The target is an isochorismatase family protein from Gemmobacter, and the sequence shown may be a single domain of it.

Target sequence: MTATLLIIDLQQEFTRRTLAGRPRSTPGAETRAAAVLAAFRAAGRPVLHIHHDDPDPASGFRLDKPTGAVMPEVAPLAGERVIVKRTSSAFAGTGLHELLQADGCRELVVVGAALDFCVNSTIRSACDLGYAVQLVTDATFNFGSTGPDGTKIAPETVRDVTLATLAQGFARLVQTADVI

The starting design, a 94-residue minibinder: GDEVDEFAAAFEEAGDDLDALRKLAEALLELIVKKNNVSEAFAEHFRAEISIASKNPEQLKALMERLINVLAALESGDDDDDDDDDSPRRRRRQ

Folding the sequences together gives this model.
Amino acid sequence: MTATLLIIDLQQEFTRRTLAGRPRSTPGAETRAAAVLAAFRAAGRPVLHIHHDDPDPASGFRLDKPTGAVMPEVAPLAGERVIVKRTSSAFAGTGLHELLQADGCRELVVVGAALDFCVNSTIRSACDLGYAVQLVTDATFNFGSTGPDGTKIAPETVRDVTLATLAQGFARLVQTADVI
Amino acid sequence: GDEVDEFAAAFEEAGDDLDALRKLAEALLELIVKKNNVSEAFAEHFRAEISIASKNPEQLKALMERLINVLAALESGDDDDDDDDDSPRRRRRQ
Repeated sequence: MTATLLIIDLQQEFTRRTLAGRPRSTPGAETRAAAVLAAFRAAGRPVLHIHHDDPDPASGFRLDKPTGAVMPEVAPLAGERVIVKRTSSAFAGTGLHELLQADGCRELVVVGAALDFCVNSTIRSACDLGYAVQLVTDATFNFGSTGPDGTKIAPETVRDVTLATLAQGFARLVQTADVI
Repeated sequence: GDEVDEFAAAFEEAGDDLDALRKLAEALLELIVKKNNVSEAFAEHFRAEISIASKNPEQLKALMERLINVLAALESGDDDDDDDDDSPRRRRRQ
């Protein structure tokens, strides 16, 4: 029984935000995600690409915009499957669960972004659906947040809280070196 | 601009020459830092990515392609920033 790699939302809008200087966690996460993908390919292990296509026409995560393009490091190869999602969880409103069930897959390895949004939602959905999840913590990243009172919250604080709650029964926290 | 186009051409010419690719990657980062008055956190991020990719020509090419493509898109469009919403997108259900 082999785990499937899920690559969540590694699209150029995140590169744009990083170039714009938005505070973020986890330097190097995108390149580590590419290293995990390379290892899965070399081992013949299954890979699924999750791309976000946001319904808001102003979003940079629209697939018809240059910012919605997938990062070249994780571009799908011919024959690799792609699931397009329009909401936070990769399971919601998509065929992802049915596809994984048809594969006989019960275990996921997760990389991508943002840790506190689509990665978080997807992991919690996966856990609720009975999948065992490994989150590759050095191959995921997030930005800082703004609280409802306008308080800026550091990206490291967002990361720590998100990882802490995910580790409490939703995912096993691993690093790139553990899965390559 | 013209500098981005020069980097794109140089990366094409370098092929799989790892020493040339690493030098081009460092030079592109230096250009970005100088021209954009970027934070130390930004530079730390891309230095980490170059370091991780440093012995893999395919990863170096892909990293540099990622940067070149987004820089080229910004020059052609002068796109507005998104607000503080850091998700790809979420509809609130209240």

The site centers on a target helix running from Q12 to A20 and the loop that follows it. Nonpolar surfaces at L19, P27 and P72 sit among basic R16, R17 and R22 and acidic E30 and E73. The binder approaches with its third and fourth helices and a highly charged tail. All structures and binding effects described here come from computation, not measurement.

Substitutions always refer to the binder. Each design is compared with the baseline, the best design up to that point.

## Design 1

What does P88L do in the binder's tail?

Prediction: The modelled interface is about as good as before, so the baseline stays. Proline nestles against target H52, F61 and C118, and its backbone hydrogen-bonds to S59. Leucine finds no lasting partner, the binder repositions, and its D85 and D86 lose their bonds to target arginines. That these losses cost so little suggests this tail arrangement is dispensable.

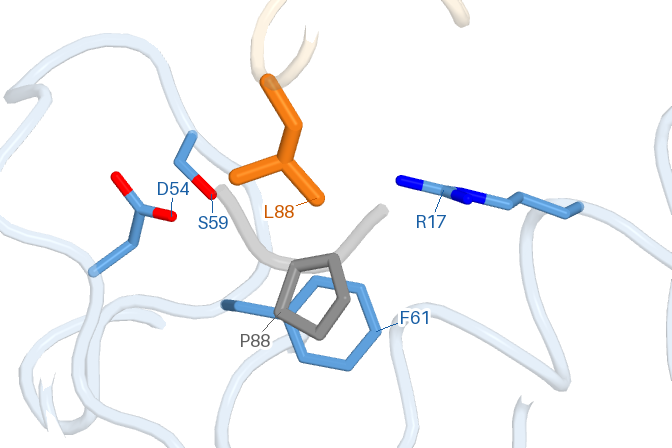
P88L near target R17, D54, S59 and F61, with the old binder overlaid on the new pose, the old side chain gray, the new one orange and target residues blue. Only one of the repeated predictions is pictured each time, with dashes for its possible hydrogen bonds; the text counts only contacts that most of the models share.

## Design 2

How does E49H/A53H/S87L fare?

Prediction: It falls far behind in the prediction and is discarded. In the baseline, binder E49 hydrogen-bonds to target T31, A53 grazes that residue, and S87 meets target R17 and F117. The variant cannot be placed reliably, so its contacts are unknown. Histidine may crowd position 53, but no single substitution can be blamed.

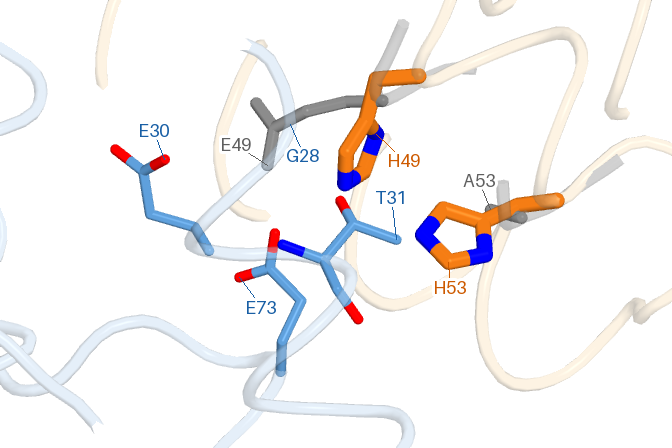
E49H and A53H overlaid on the earlier pose, near target G28, E30, T31 and E73.

## Design 3

What follows from Q59F/D79V/D86N?

Prediction: The modelled interface improves, and this becomes the baseline. On the fourth helix, Q59 only brushes target T31, A34 and A35, whereas phenylalanine rests against them. In the tail, valine reaches target R16 and T67, where aspartate had no regular contact. N86 trades a salt bridge to target R22 for a hydrogen bond and adds contacts with F117 and G144. Extra nonpolar packing plausibly helps, though the three substitutions share the credit.

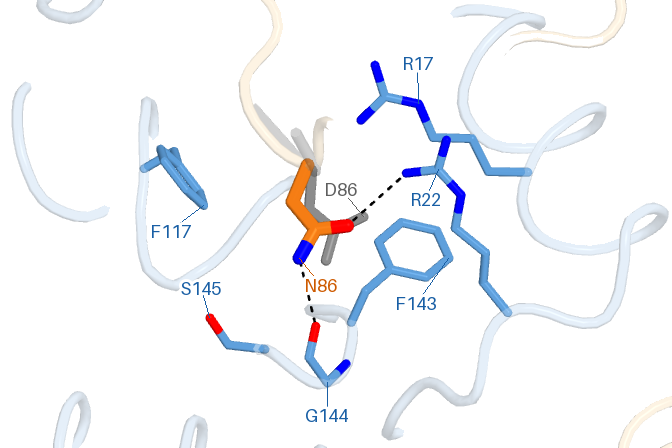
D86N with target R17, R22, F117, F143, G144 and S145.

## Design 4

Where does R66S/R89P/R90A leave the design?

Prediction: It is a far poorer predicted binder, and the baseline stands. From the fourth helix, R66 forms salt bridges with target E30 and E73. The short, neutral serine reaches only Q12 and P72. In the tail, A90 gives up a salt bridge to target D56, while P89 settles against H52, F61 and C118. Lost charge pairing is a likely cost, although the three arginines are not tested separately.

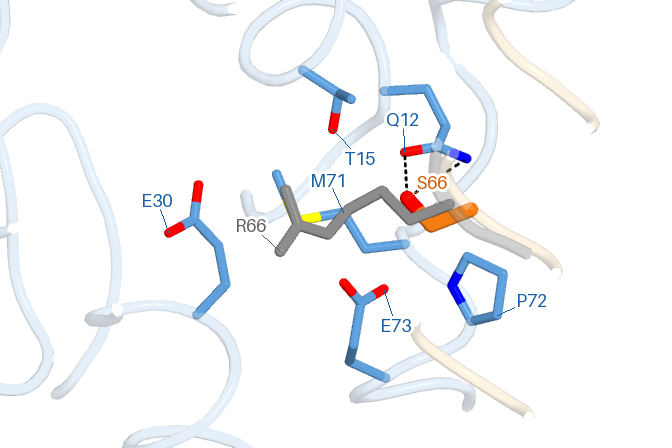
R66S with target Q12, T15, E30, M71, P72 and E73.

## Design 5

What is the effect of A62Y on the fourth helix?

Prediction: The design underperforms in silico and is dropped. Tyrosine touches the same target residues as alanine, P72 and E73. Meanwhile, binder I32, F46 and L67 all lose contact with target L19, and E49 moves near the like-charged E73. The large ring may nudge the helices away from a useful hydrophobic patch without gaining a new partner.

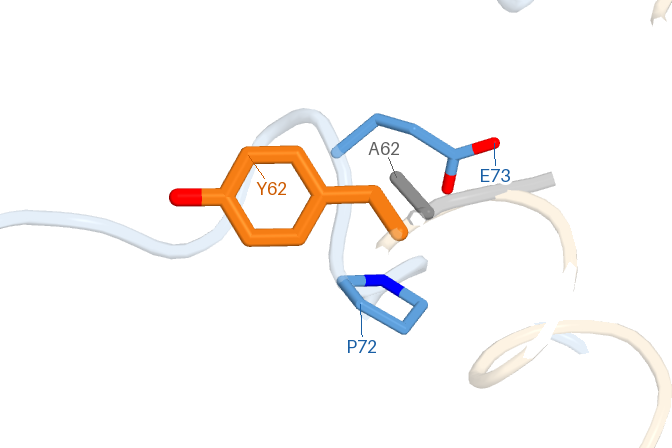
A62Y beside target P72 and E73.

## Design 6

How does A41T/E49R on the third helix compare?

Prediction: It comes out ahead in the prediction, and both substitutions are carried forward. Binder E49 sits near the like-charged target E30, whereas arginine forms salt bridges with E30 and E73. T41 leans on target P27, where alanine had no consistent contact. The binder also reseats, bringing N36 to target A20 and V38 to L19. Turning repulsion into attraction is an appealing explanation, but its effect cannot be separated from that of T41.

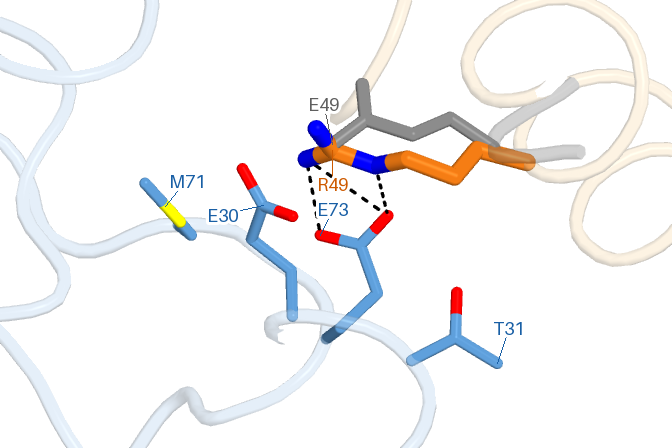
E49R near target E30, T31, M71 and E73, with the old binder overlaid on the new pose.

## Design 7

What happens with A73M/D85S?

Prediction: The modelled interface deteriorates, so neither substitution is kept. On the fourth helix, A73 lies against target R16, and methionine extends to T67 as well. Tail residue S85 makes backbone hydrogen bonds to target R17 and R22, which aspartate only skimmed. Against these gains, binder F46 leaves target T18 and a negative charge disappears from beside the arginines. The contacts do not settle which substitution is responsible.

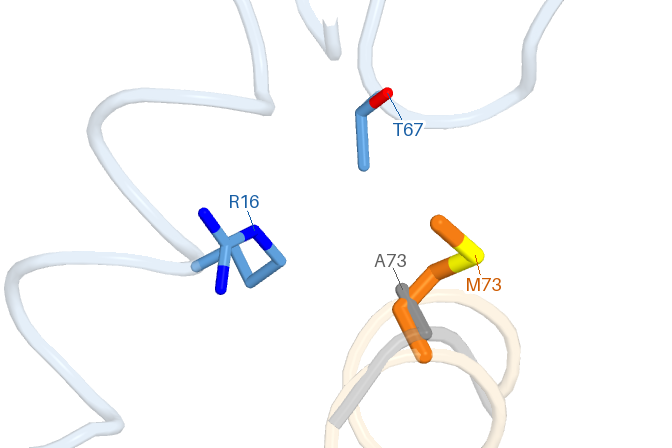
A73M with target R16 and T67.

## Design 8

What comes of I52L/D78L?

Prediction: The design underperforms badly in silico and is set aside. Both original residues are marginal: I52, on the third helix, grazes target T31, and D78 grazes target A58 and K65. No dependable pose emerges for the variant, and such light contacts do not explain so large a loss.

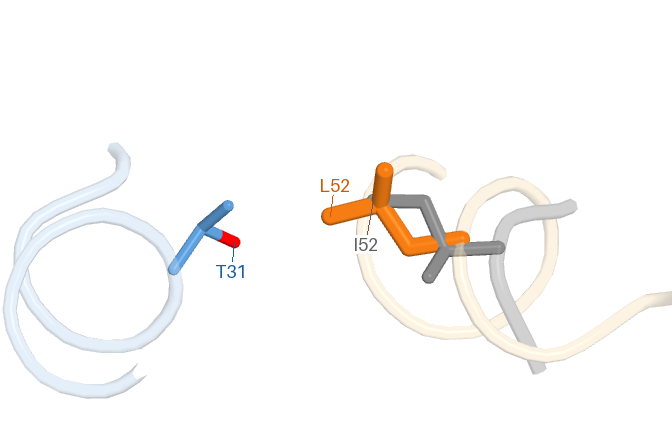
I52L overlaid on the earlier pose, next to target T31.

## Design 9

What does S87G do in the tail?

Prediction: The design is level with the baseline, which stays. Glycine keeps the backbone hydrogen bond to target R17 but loses serine's contact with F117. The serine side chain therefore seems to contribute little.

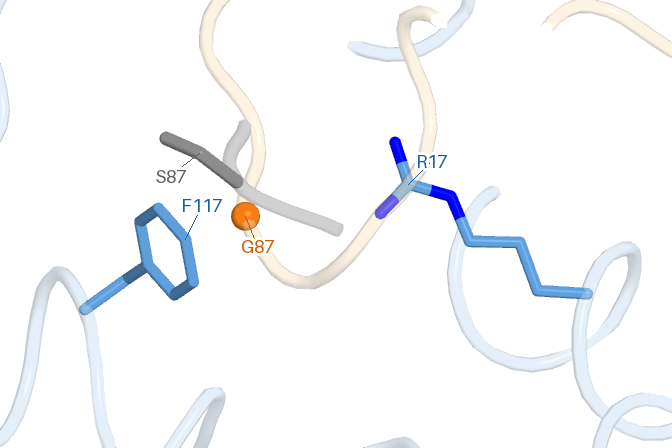
S87G with target R17 and F117.

## Design 10

How does the tail respond to D81T/R89E?

Prediction: The variant is a much poorer predicted binder and is not retained. In the baseline, D81 forms salt bridges with target R16 and R22, and R89 touches target T87. The new pose is too uncertain to read. Threonine cannot supply those ion pairs, and glutamate reverses a charge near target acids, so either could contribute.

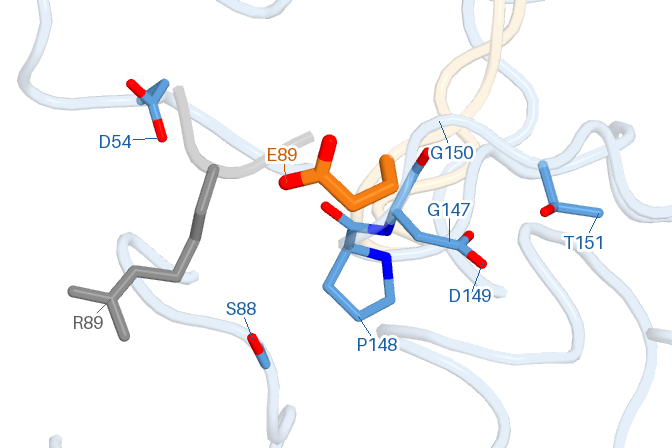
R89E overlaid on the earlier pose, near target D54, S88 and G147 through T151.

## Design 11

What is the result of N36Y/F46Y?

Prediction: It lands far behind in the prediction, leaving the baseline unchanged. Binder N36, on the second helix, touches target A20, while F46, on the third, lies against T15, T18 and L19. The variant has no trustworthy placement. Tyrosine could be too bulky at 36, or its hydroxyl could be poorly accommodated at 46.

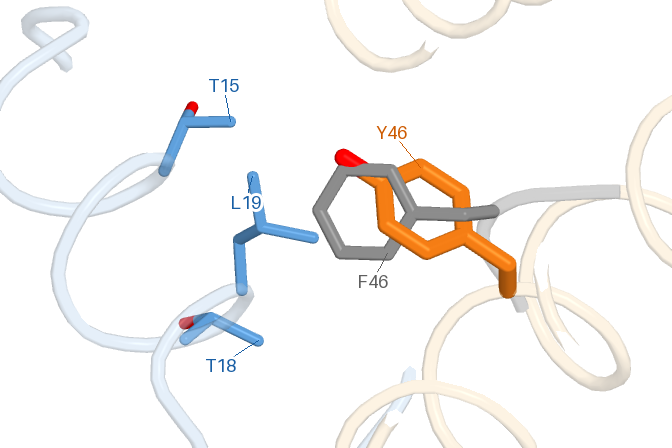
F46Y with target T15, T18 and L19.

## Design 12

How does I32L/D84E/Q94E perform?

Prediction: The modelled interface deteriorates sharply, and the design is dropped. On the second helix, I32 touches target L19, but leucine does not hold that contact. Tail position 84 merely goes from brushing target T146 to brushing R22, and position 94 has no stable partner either way. Weaker packing around L19 is a candidate cause, though these small changes hardly account for the size of the loss.

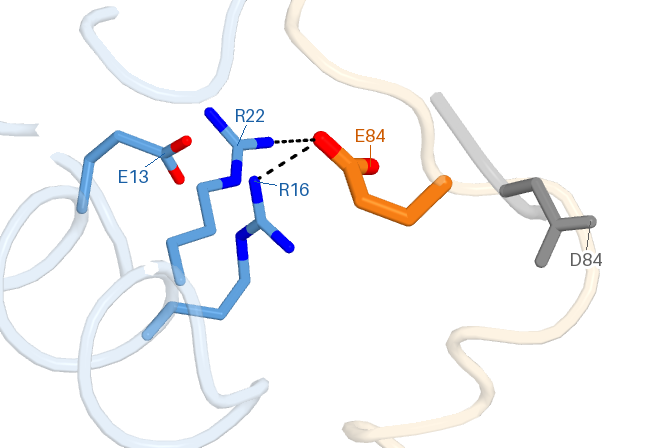
D84E near target E13, R16 and R22, with the old binder overlaid on the new pose.

## Design 13

What does H45D do on the third helix?

Prediction: It outperforms the baseline in silico and replaces it. Histidine lies against target P27 and G28, whereas aspartate hydrogen-bonds to the G28 backbone. Binder N36 also gains a hydrogen bond to the target L19 backbone, and F42 reaches T26. A short hydrogen-bond acceptor appears to suit this loop, enough to offset the nearby negative charge of target E30.

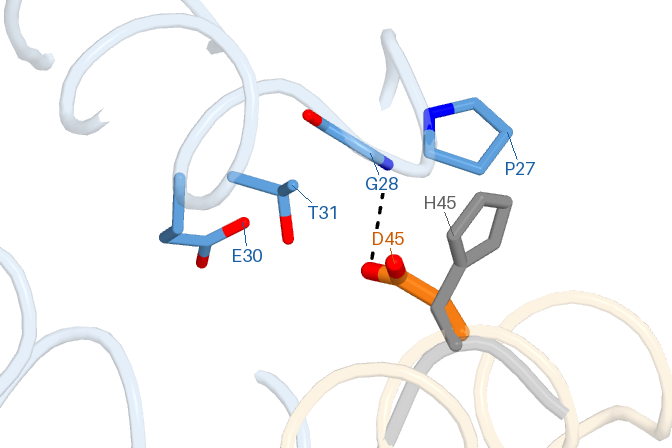
H45D with target P27, G28, E30 and T31.

## Design 14

What does A73M do on its own?

Prediction: It is a poorer predicted binder, so alanine stays. Methionine touches target T67 instead of R16. Binder V70 loses target T15, V79 loses R16, and D80 loses its backbone hydrogen bond to A58. Together with design 7, this suggests that the longer side chain disturbs the fit of its neighbors.

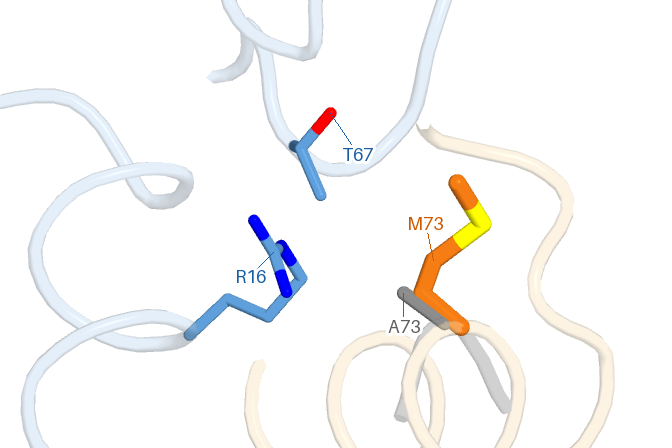
A73M beside target R16 and T67.

## Design 15

How does R66K/D78N compare?

Prediction: The modelled interface is essentially unchanged in quality, and the baseline is retained. By now, R66 touches target Q12, A69 and P72 and hydrogen-bonds to the V70 backbone, while binder R49 pairs with E30 and E73. Lysine keeps Q12 and P72, and N78 loses only faint contacts. Another long, positive side chain seems adequate at 66.

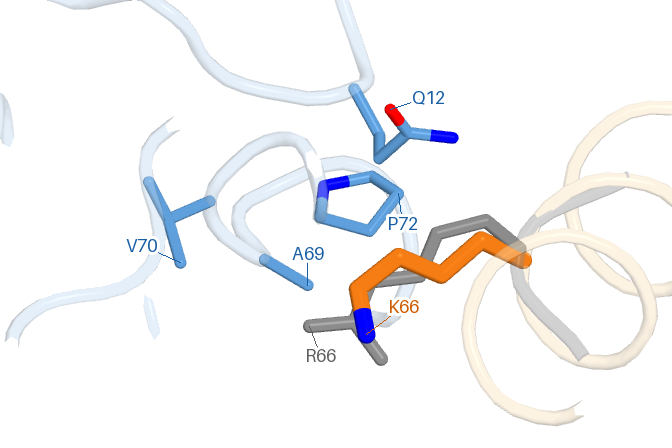
R66K with target Q12, A69, V70 and P72.

## What the target wants

Design 13 is the best overall. It carries A41T/H45D/E49R/Q59F/D79V/D86N and is a far better predicted binder than the start, with a confidently modelled interface.

Final sequence: GDEVDEFAAAFEEAGDDLDALRKLAEALLELIVKKNNVSETFAEDFRARISIASKNPEFLKALMERLINVLAALESGDVDDDDDDNSPRRRRRQ

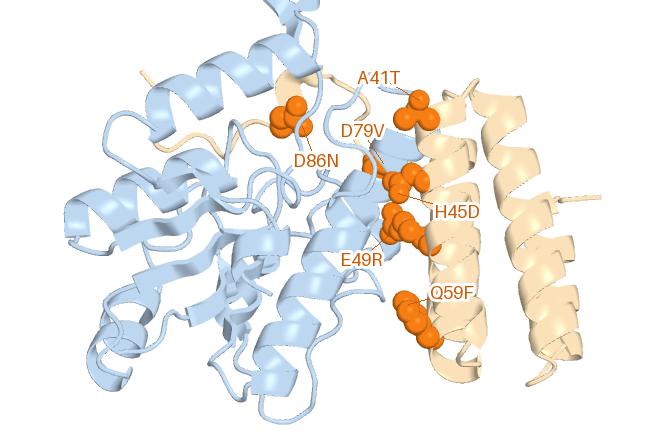
The final complex, with the target pale blue, the binder pale orange and side chains that differ from the start as orange spheres.

The predictions favor nonpolar cover for target L19, supplied by binder I32, V38, F46, V70 and L74. Along the following target loop, they favor binder T41 and F42 against P27 and aspartate at 45 to bond with the G28 backbone. Target E30 and E73 suit arginine at binder position 49. Nearby, binder F59 ends up against target P72 and E73, and position 66 accepts arginine or lysine.

In the tail, the favored design pairs D81 and D85 with target R16 and R22, and D83 with K152, alongside nonpolar V79 and neutral, polar N86. Binder positions 87 and 88 tolerate glycine and leucine, respectively, in the designs tested.

The clearest things to avoid, according to the predictions, are tyrosine at binder position 62 and methionine at 73, each unfavorable in place of alanine. Disturbing the residues around target L19 and A20, or removing charge at binder positions 66, 81, 89 and 90, also looks risky, although that evidence comes only from combined substitutions.